Tuning a nanobody against a Fibrisoma thioredoxin-like protein

The target is a thioredoxin-like fold domain-containing protein from Fibrisoma, or possibly one domain of it: MVELIEFGDFMCPGCRKARQPLLAILSRFDSQVNYRYRHFPNRQQSESWLAAVAVEAARRQGKFWPMYHSLFAQRSLCLDNLSALAVQLGLDVNRFLDDLQDERVYHRIEDDQRAGLLLEVSTTPTLVIDGLRFHGGLTQARLIPLIRQHIRRTTAPVLDTVNRSTGQVHWGDTVQ

The starting nanobody, numbered sequentially rather than by an antibody scheme: EVQLVESGGGLVQAGGSLRLSCVASGITVSKAILAWYRQPPGNERDWVATILGRLTEYADSVKGRFTVSRDNAKNTLYLQMNSLEPEDTATYYCWDYRHRIWGQGTLVTVSS

Predicted complex (target, then binder):
């Protein structure tokens, strides 16, 4: 199984532009690719941080992927539209608001950003495919051949090391 | 019984500075979702700033000029307003998001 990690920011124009191409790729490779989203918010943009916090707060109630998709659909972000999203997704809104202030949520985001910095991530989106950074635009034409190559390597004789998991909780089979 | 009491408003010349205070009782400011709003004469209340955990957010019209902060020991929310403009003239309110409680407001008048 090929590990695909995206370092992303919900308010980044590049990440938003890449959503449909990336989701199409994930659908195409389904069970052959293990997709993980890791936070790399622009700390100078309050909405970027708030979006990362909101999706992690939603994860604590088992709604990471619904919130992930909803956040990429927002044109702007404020507390009122996050509360409305929490209602729409069936979250316990009081618990959601508490978790927006929970240091464990903040630490998870900071851990992701630190991991990105150690991998020399400087822009979003950045894809890491089986531990190797992908350079260039996130298009199907560029990514499909590369992912197929990594799938063939993963099915080769077991002389290779398994790439380190980054400690994910995700919805895998509900991305459609 | 949540109460919010604003103070620090007054008359100031354009380019000046002013610090507003919002003293809270019945809630703990360090754990609250708090905001500043303002109501210009004859207009509706406009959002100014929000503090939520480590996050602070500002309306575009005040970004870079206004700073929100907390003093947990005094259970007080502050709004530091710099480079004031006549368009900043308004009654300023603090607001607790979870209890939906407004303070009474404090008037800021910026003379041109």
């Amino acid at each position: 199984m090929v590990e695909l990690i995206e370092f992303g920011d919900f308010m980044c124009p590049g990440c938003r532009k890449a959503r449909q191409p990336l989701l199409a790729i994930l659908s195409r490779f389904d069970s052959q690719v293990n997709y993980r989203y890791r936070h790399f918010p622009n700390r100078q943009q309050s909405e970027s941080w708030l979006a990362a916090v909101a999706v992690e707060a939603a994860r604590r109630q088992g709604k990471f992927w619904p919130m992930y998709h909803s956040l990429f659909a927002q044109r702007s972000l404020c507390l009122d539209n996050l509360s409305a999203l929490a209602v729409q997704l069936g979250l316990d809104v009081n618990r959601f608001l508490d978790d927006l202030q929970d240091e464990r949520v903040y630490h998870r985001i900071e851990d992701d950003q630190r991991a990105g910095l150690l991998l020399e991530v400087s822009t979003t989106p950045t894809l890491v495919i089986d531990g190797l950074r992908f350079h260039g635009g996130l298009t199907q034409a560029r990514l499909i051949p590369l992912i197929r190559q990594h799938i063939r390597r993963t099915t080769a004789p077991v002389l290779d090391t398994v790439n380190r998991s980054t400690g994910q909780v995700h919805w895998g089979d509900t991305v459609q | 019984e949540v109460q919010l009491v604003e103070s620090g408003g007054g008359l100031v010349q354009a380019g000046g500075s002013l610090r507003l205070s919002c003293v809270a009782s019945g809630i703990t400011v360090s754990k609250a979702i708090l905001a500043w709003y303002r109501q210009p004469p004859g207009n509706e209340r406009d959002w100014v700033a929000t503090i939520l955990g480590r996050l602070t957010e500002y309306a575009d019209s005040v970004k870079g000029r206004f700073t929100v902060s907390r003093d947990n020991a005094k259970n007080t929310l502050y709004l530091q307003m710099n480079s004031l403009e006549p368009e900043d003239t308004a009654t300023y309110y603090c607001w607790d998001y979870r209890h939906r409680i407004w303070g009474q407001g404090t008037l800021v008048t910026v003379s041109s």

All structures and outcomes here are computed predictions, plausible but not checked by experiment.

What happens with tryptophan in place of Arg54 and leucine in place of Glu57, both in the nanobody's CDR2 loop? This mutant far outperforms the start in silico and becomes the best design so far. Position 54 trades salt bridges to the target's Glu103 and Glu110 for ring contacts along Gln101, Asp102, Glu103 and Tyr106. Leu57 still touches the target's Ser46 and adds Glu47. Removing a negative charge near that glutamate may help, though neither substitution is tested alone.

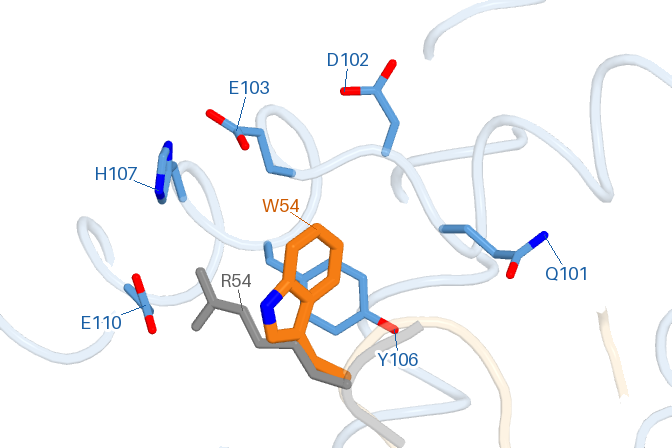
Tryptophan in place of Arg54 near the target's Glu103 and Tyr106, with the old side chain gray, the new one orange and target residues blue. Only one of the repeated predictions is pictured each time, with dashes for its possible hydrogen bonds; some don't hold up in repeat predictions, and the text doesn't count them.

How about glutamine in place of Lys31 in CDR1 and histidine in place of Tyr97 in CDR3? The pair underperforms the best design so far in silico. Position 31 keeps its backbone hydrogen bond to the target's Gln101. Histidine preserves tyrosine's contacts with the target's Leu79, Leu97 and Ser83 but loses the hydrogen bond to Asp80, perhaps because it is shorter.

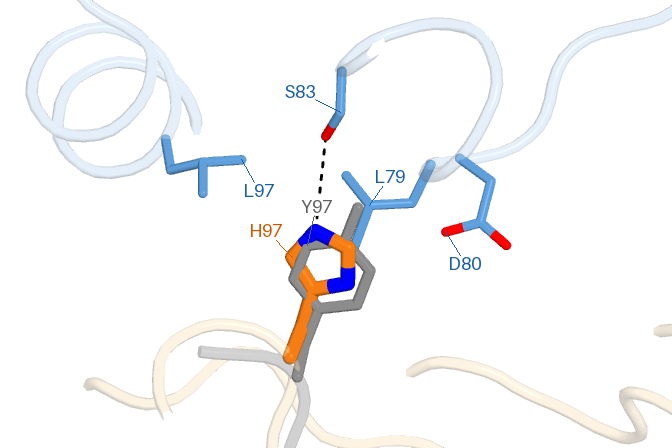
Histidine in place of Tyr97, beside the target's Leu79, Asp80, Ser83 and Leu97.

What does isoleucine in place of Leu52 do in CDR2, together with arginine in place of Trp54? The combination is computed to be favorable, and both are carried forward alongside Leu57. Arginine restores the salt bridges to the target's Glu103 and Glu110 while resting against Tyr106, a natural match for an acidic patch. Ile52 stays against the target's Gln101 and exchanges Leu100 for Leu79. Either substitution could supply the gain.

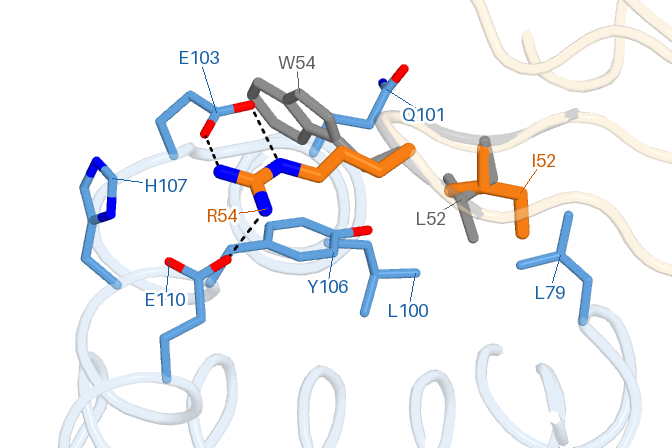
Isoleucine in place of Leu52 and arginine in place of Trp54, with the target's Leu79, Glu103 and Glu110.

How does the nanobody fare with threonine in place of Lys31 and leucine in place of Arg54? It underperforms the new best design by a wide margin in silico. Thr31 keeps the backbone bond to the target's Gln101. Leu54 still meets the target's Tyr106 but cannot pair with the glutamates, the likelier cost. A salt bridge from the nanobody's framework Lys63 to the target's Glu47 also disappears.

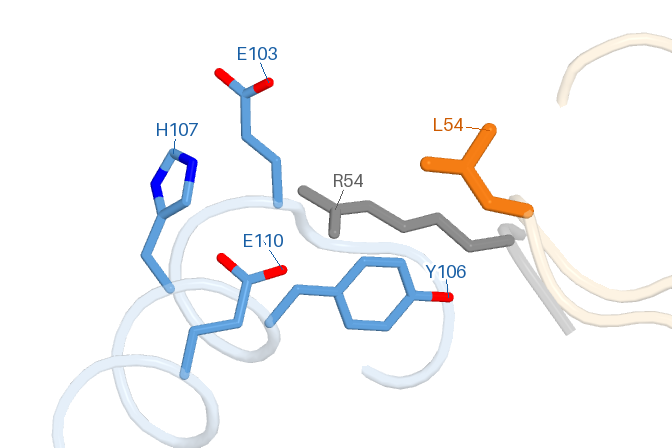
Leucine in place of Arg54, near the target's Glu103, Tyr106 and Glu110.

What about leucine in place of Gly53 in CDR2 and tyrosine in place of Arg98 in CDR3? This mutant is computed to be unfavorable. Leu53 lies against the target's Gln101, Glu103 and Tyr106 but gives up glycine's backbone bond to Gln101. Tyr98 still touches the target's Leu97, without arginine's salt bridge to Asp98 or hydrogen bond to the Asn94 backbone. The added packing apparently cannot repay those polar losses.

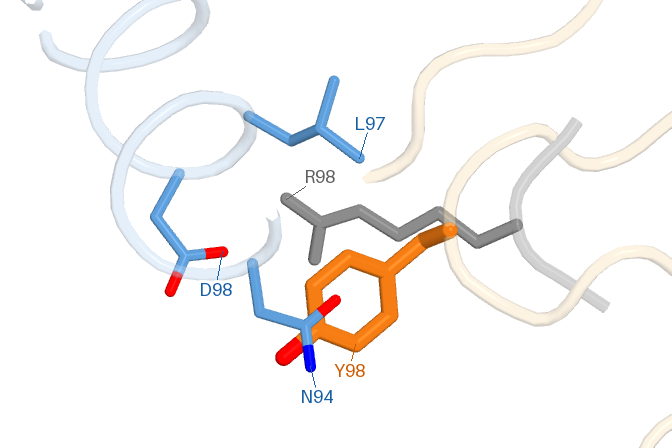
Tyrosine in place of Arg98, with the target's Asn94, Leu97 and Asp98.

What follows from valine in place of Ile33 in CDR1 and alanine in place of Ile52? The computed effect is strongly unfavorable. Val33 keeps contact with the target's Leu97 and adds Gln101. Ala52 gains a backbone bond to the target's Tyr106 but no longer fills the space against Leu79 and Gln101, suggesting that nonpolar bulk matters here.

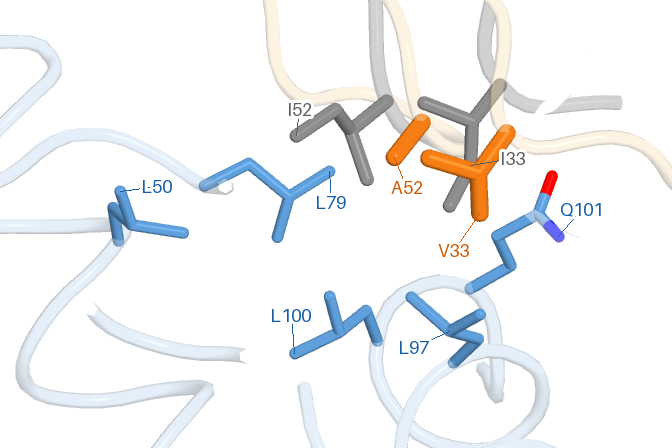
Valine in place of Ile33 and alanine in place of Ile52, with the target's Leu79, Leu97 and Gln101.

How does CDR1 take threonine in place of Ala32 and methionine in place of Ile33? In silico, the mutant underperforms badly. Position 32 only grazes the target's Gln101 either way, while Met33 extends beyond the target's Leu97 to Leu79 and Gln101. The nanobody's Gly53 and Tyr97 lose their hydrogen bonds to the target, so the longer side chain may displace its neighbors.

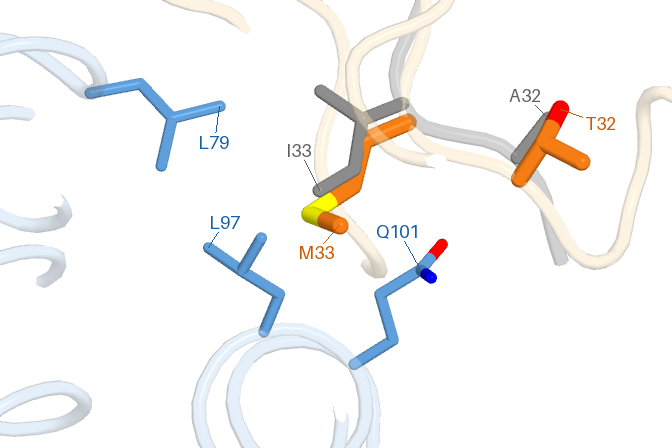
Threonine in place of Ala32 and methionine in place of Ile33, with the target's Leu79, Leu97 and Gln101.

And glycine in place of Ser30 with arginine in place of Ala32, in the same loop? These are computed to be highly unfavorable. Both original residues merely brush the target's Gln101; Gly30 makes no lasting contact, and Arg32 bonds to Gln101 through its backbone. The cost may be indirect, since the nanobody's Tyr97 lets go of the target's Ser83 and Leu97, and framework Lys63 loses its salt bridge.

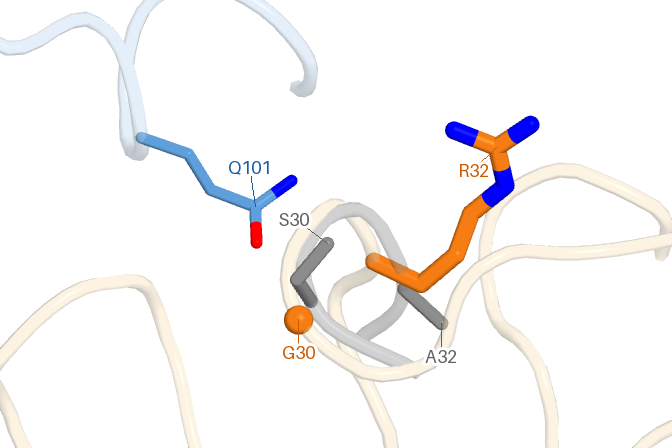
Glycine in place of Ser30 and arginine in place of Ala32, near the target's Gln101.

What comes of threonine in place of Arg54 and isoleucine in place of Leu57? The mutant falls far below the best design so far in silico. Short, neutral Thr54 forfeits the salt bridges and scarcely reaches the target's Tyr106, a plausible main cause. Ile57 holds the target's Ser46 and Leu50 but loses Glu47.

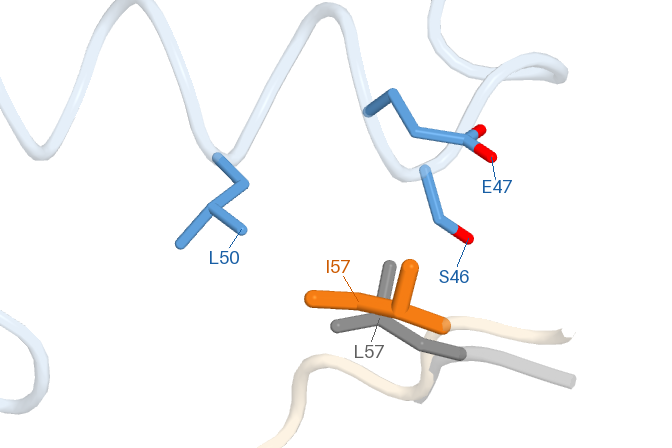
Isoleucine in place of Leu57, beside the target's Ser46, Glu47 and Leu50.

How does CDR2 respond to threonine in place of Ile52 and leucine in place of Thr56? The result is computed to be unfavorable. Position 56 retains its backbone bond to the target's Ser46. Smaller and more polar than isoleucine, Thr52 only skims the target's Leu79 and Gln101, again pointing to a need for nonpolar bulk.

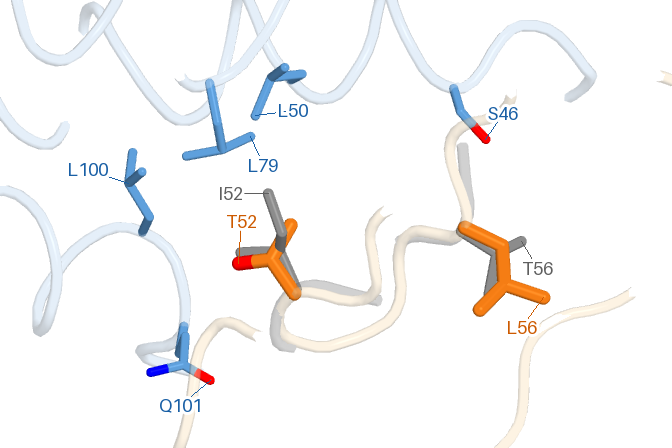
Threonine in place of Ile52 and leucine in place of Thr56, with the target's Ser46, Leu79 and Gln101.

What is the effect of serine in place of Leu55 in CDR2 and leucine in place of Tyr97? Together they underperform heavily in silico. Leu55 nestles among the target's Trp49, Leu50 and Tyr106, whereas serine offers just a hydrogen bond to Trp49. The new leucine in CDR3 still touches the target's Leu79 and Leu97 but has no hydroxyl for Asp80 and Ser83. Both losses may contribute.

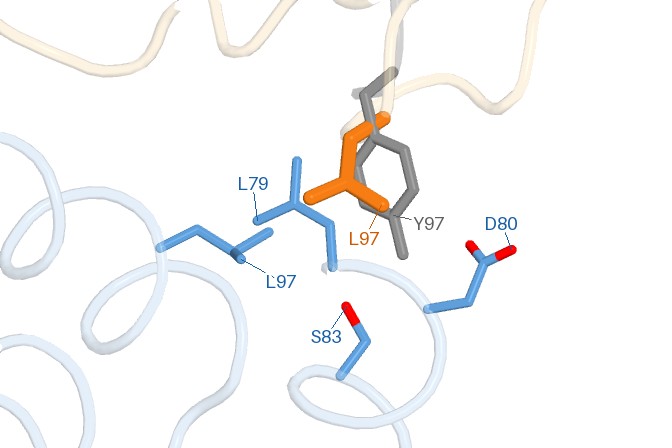
Leucine in place of Tyr97, with the target's Leu79, Asp80, Ser83 and Leu97.

Where do isoleucine in place of Arg54 and valine in place of Leu55 lead? This mutant underperforms in silico. Ile54 lies against the target's Trp49 and Tyr106, which may partly offset its missing salt bridges. The shorter Val55 keeps the target's Trp49 but no longer reaches Leu50 or Tyr106.

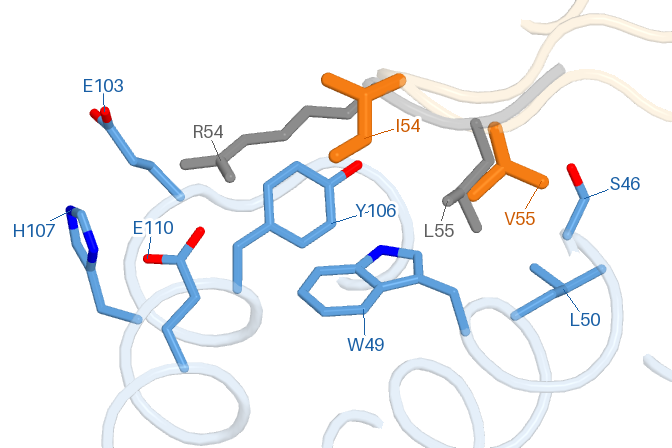
Isoleucine in place of Arg54 and valine in place of Leu55, with the target's Trp49, Leu50 and Tyr106.

What if the nanobody has arginine in place of both Lys31 and Gly53? It performs about the same in silico, so the best design so far stands. Arg31 keeps the backbone bond to the target's Gln101. Arg53 bonds to that residue's backbone and leans on the target's Glu103 and Tyr106, just as the nanobody's Arg54 loses those partners. Gains and losses seem to cancel.

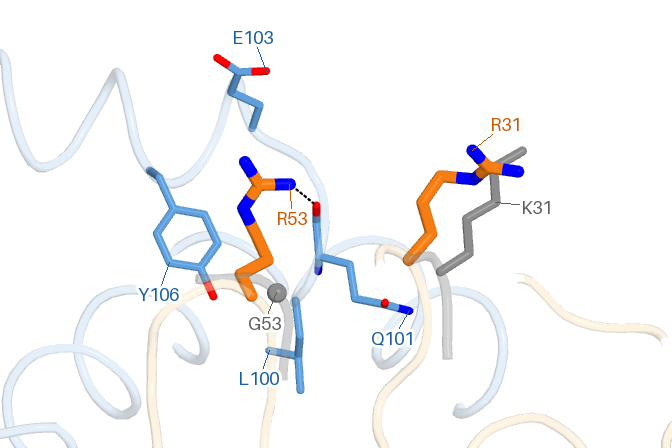
Arginine in place of Lys31 and Gly53, near the target's Gln101, Glu103 and Tyr106.

How do isoleucine in place of Leu55 and arginine in place of Leu57 compare? They are computed to be strongly unfavorable. Ile55 keeps leucine's partners and adds the target's Val53. Arg57 leaves the target's Leu50 but forms a salt bridge with Glu47 and hydrogen bonds to Ser46 and the Leu77 backbone. Although the nanobody's Gly53 loses its backbone bond, the contacts do not readily explain so large a drop.

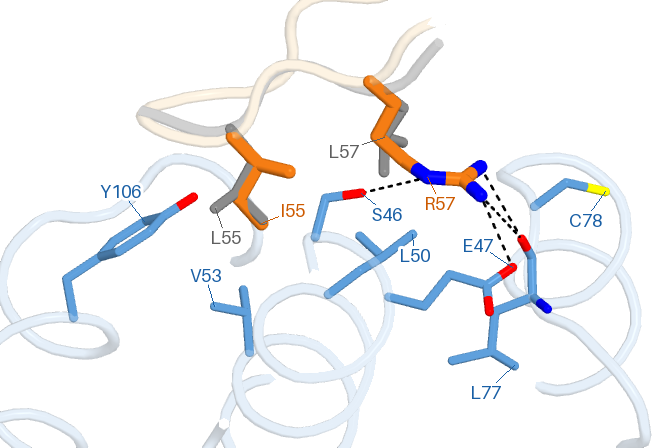
Isoleucine in place of Leu55 and arginine in place of Leu57, with the target's Glu47, Leu50 and Val53.

What about isoleucine in place of Leu57 with proline in place of Tyr97? The pair underperforms in silico. Here Ile57 keeps all of leucine's partners. Proline is the likelier culprit, as it touches only the target's Leu79, abandoning Leu97 and the hydrogen bonds to Asp80 and Ser83.

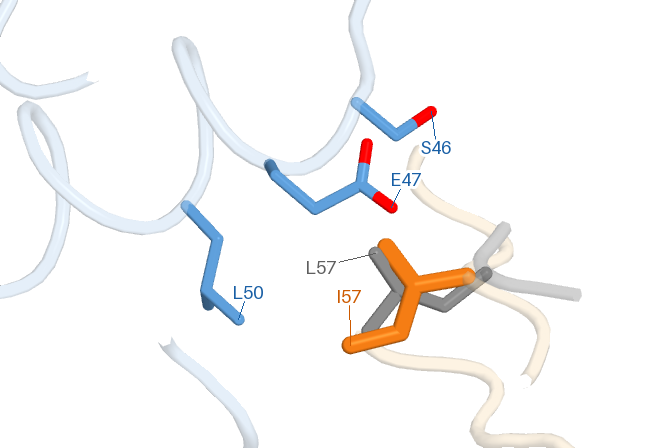
Isoleucine in place of Leu57, with the target's Ser46, Glu47 and Leu50.

How does CDR3 handle lysine in place of Tyr97 and alanine in place of Arg98? The mutant is computed to be very unfavorable. Its position on the target cannot be modelled reliably, so its contacts are unknown. Removing the aromatic ring along with the partner for the target's Asp98 may leave the loop unanchored.

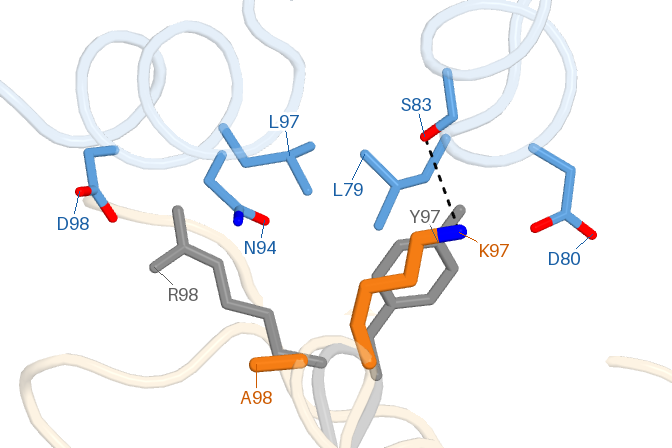
Lysine in place of Tyr97 and alanine in place of Arg98, with the target's Asp80, Leu97 and Asp98.

What results from methionine in place of Leu55 and arginine in place of Tyr97? In silico, this mutant greatly underperforms. Met55 holds the target's Trp49 and Leu50 but misses Tyr106. Arg97 stays against the target's Leu79 and Leu97 and forms a salt bridge with Asp80, yet drops the bond to Ser83. The new charge pair apparently cannot cover the combined losses.

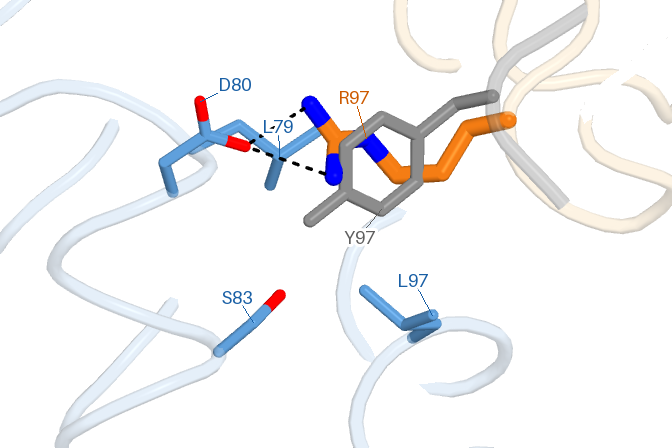
Arginine in place of Tyr97, beside the target's Leu79, Asp80, Ser83 and Leu97.

The best design overall has isoleucine in place of Leu52 and leucine in place of Glu57, and it far outperforms the start in silico, with a confidently predicted interface: EVQLVESGGGLVQAGGSLRLSCVASGITVSKAILAWYRQPPGNERDWVATIIGRLTLYADSVKGRFTVSRDNAKNTLYLQMNSLEPEDTATYYCWDYRHRIWGQGTLVTVSS

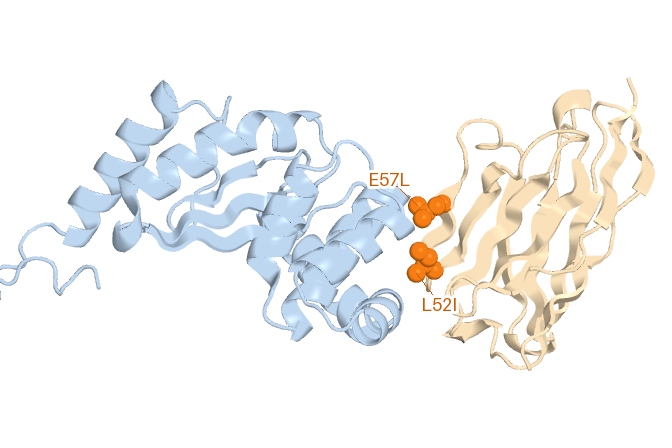
The final complex, with the target pale blue, the nanobody pale orange, and Ile52 and Leu57 as orange spheres.

Against this target, the predictions favor a nonpolar center flanked by positive charges, though every substitution comes in a pair and individual roles remain inferences. In CDR2, they favor isoleucine at 52 for the target's Leu79 and Gln101, leucine at 55 for its Trp49, Leu50 and Tyr106, and leucine at 57 beside its Ser46, Glu47 and Leu50. Arginine at 54 suits the target's Glu103 and Glu110, although tryptophan also appears in an improved mutant.

In the other loops, the preferred nanobody keeps Ile33 against the target's Leu97, Tyr97 to combine ring packing with hydrogen bonds to the target's Asp80 and Ser83, and Arg98 opposite its Asp98. The predictions argue against small side chains at 52 or 55, a charge at 57, short neutral residues at 54, replacing Tyr97 or Arg98, and extra bulk at 32. New contacts tend not to pay when they come at the expense of existing ones.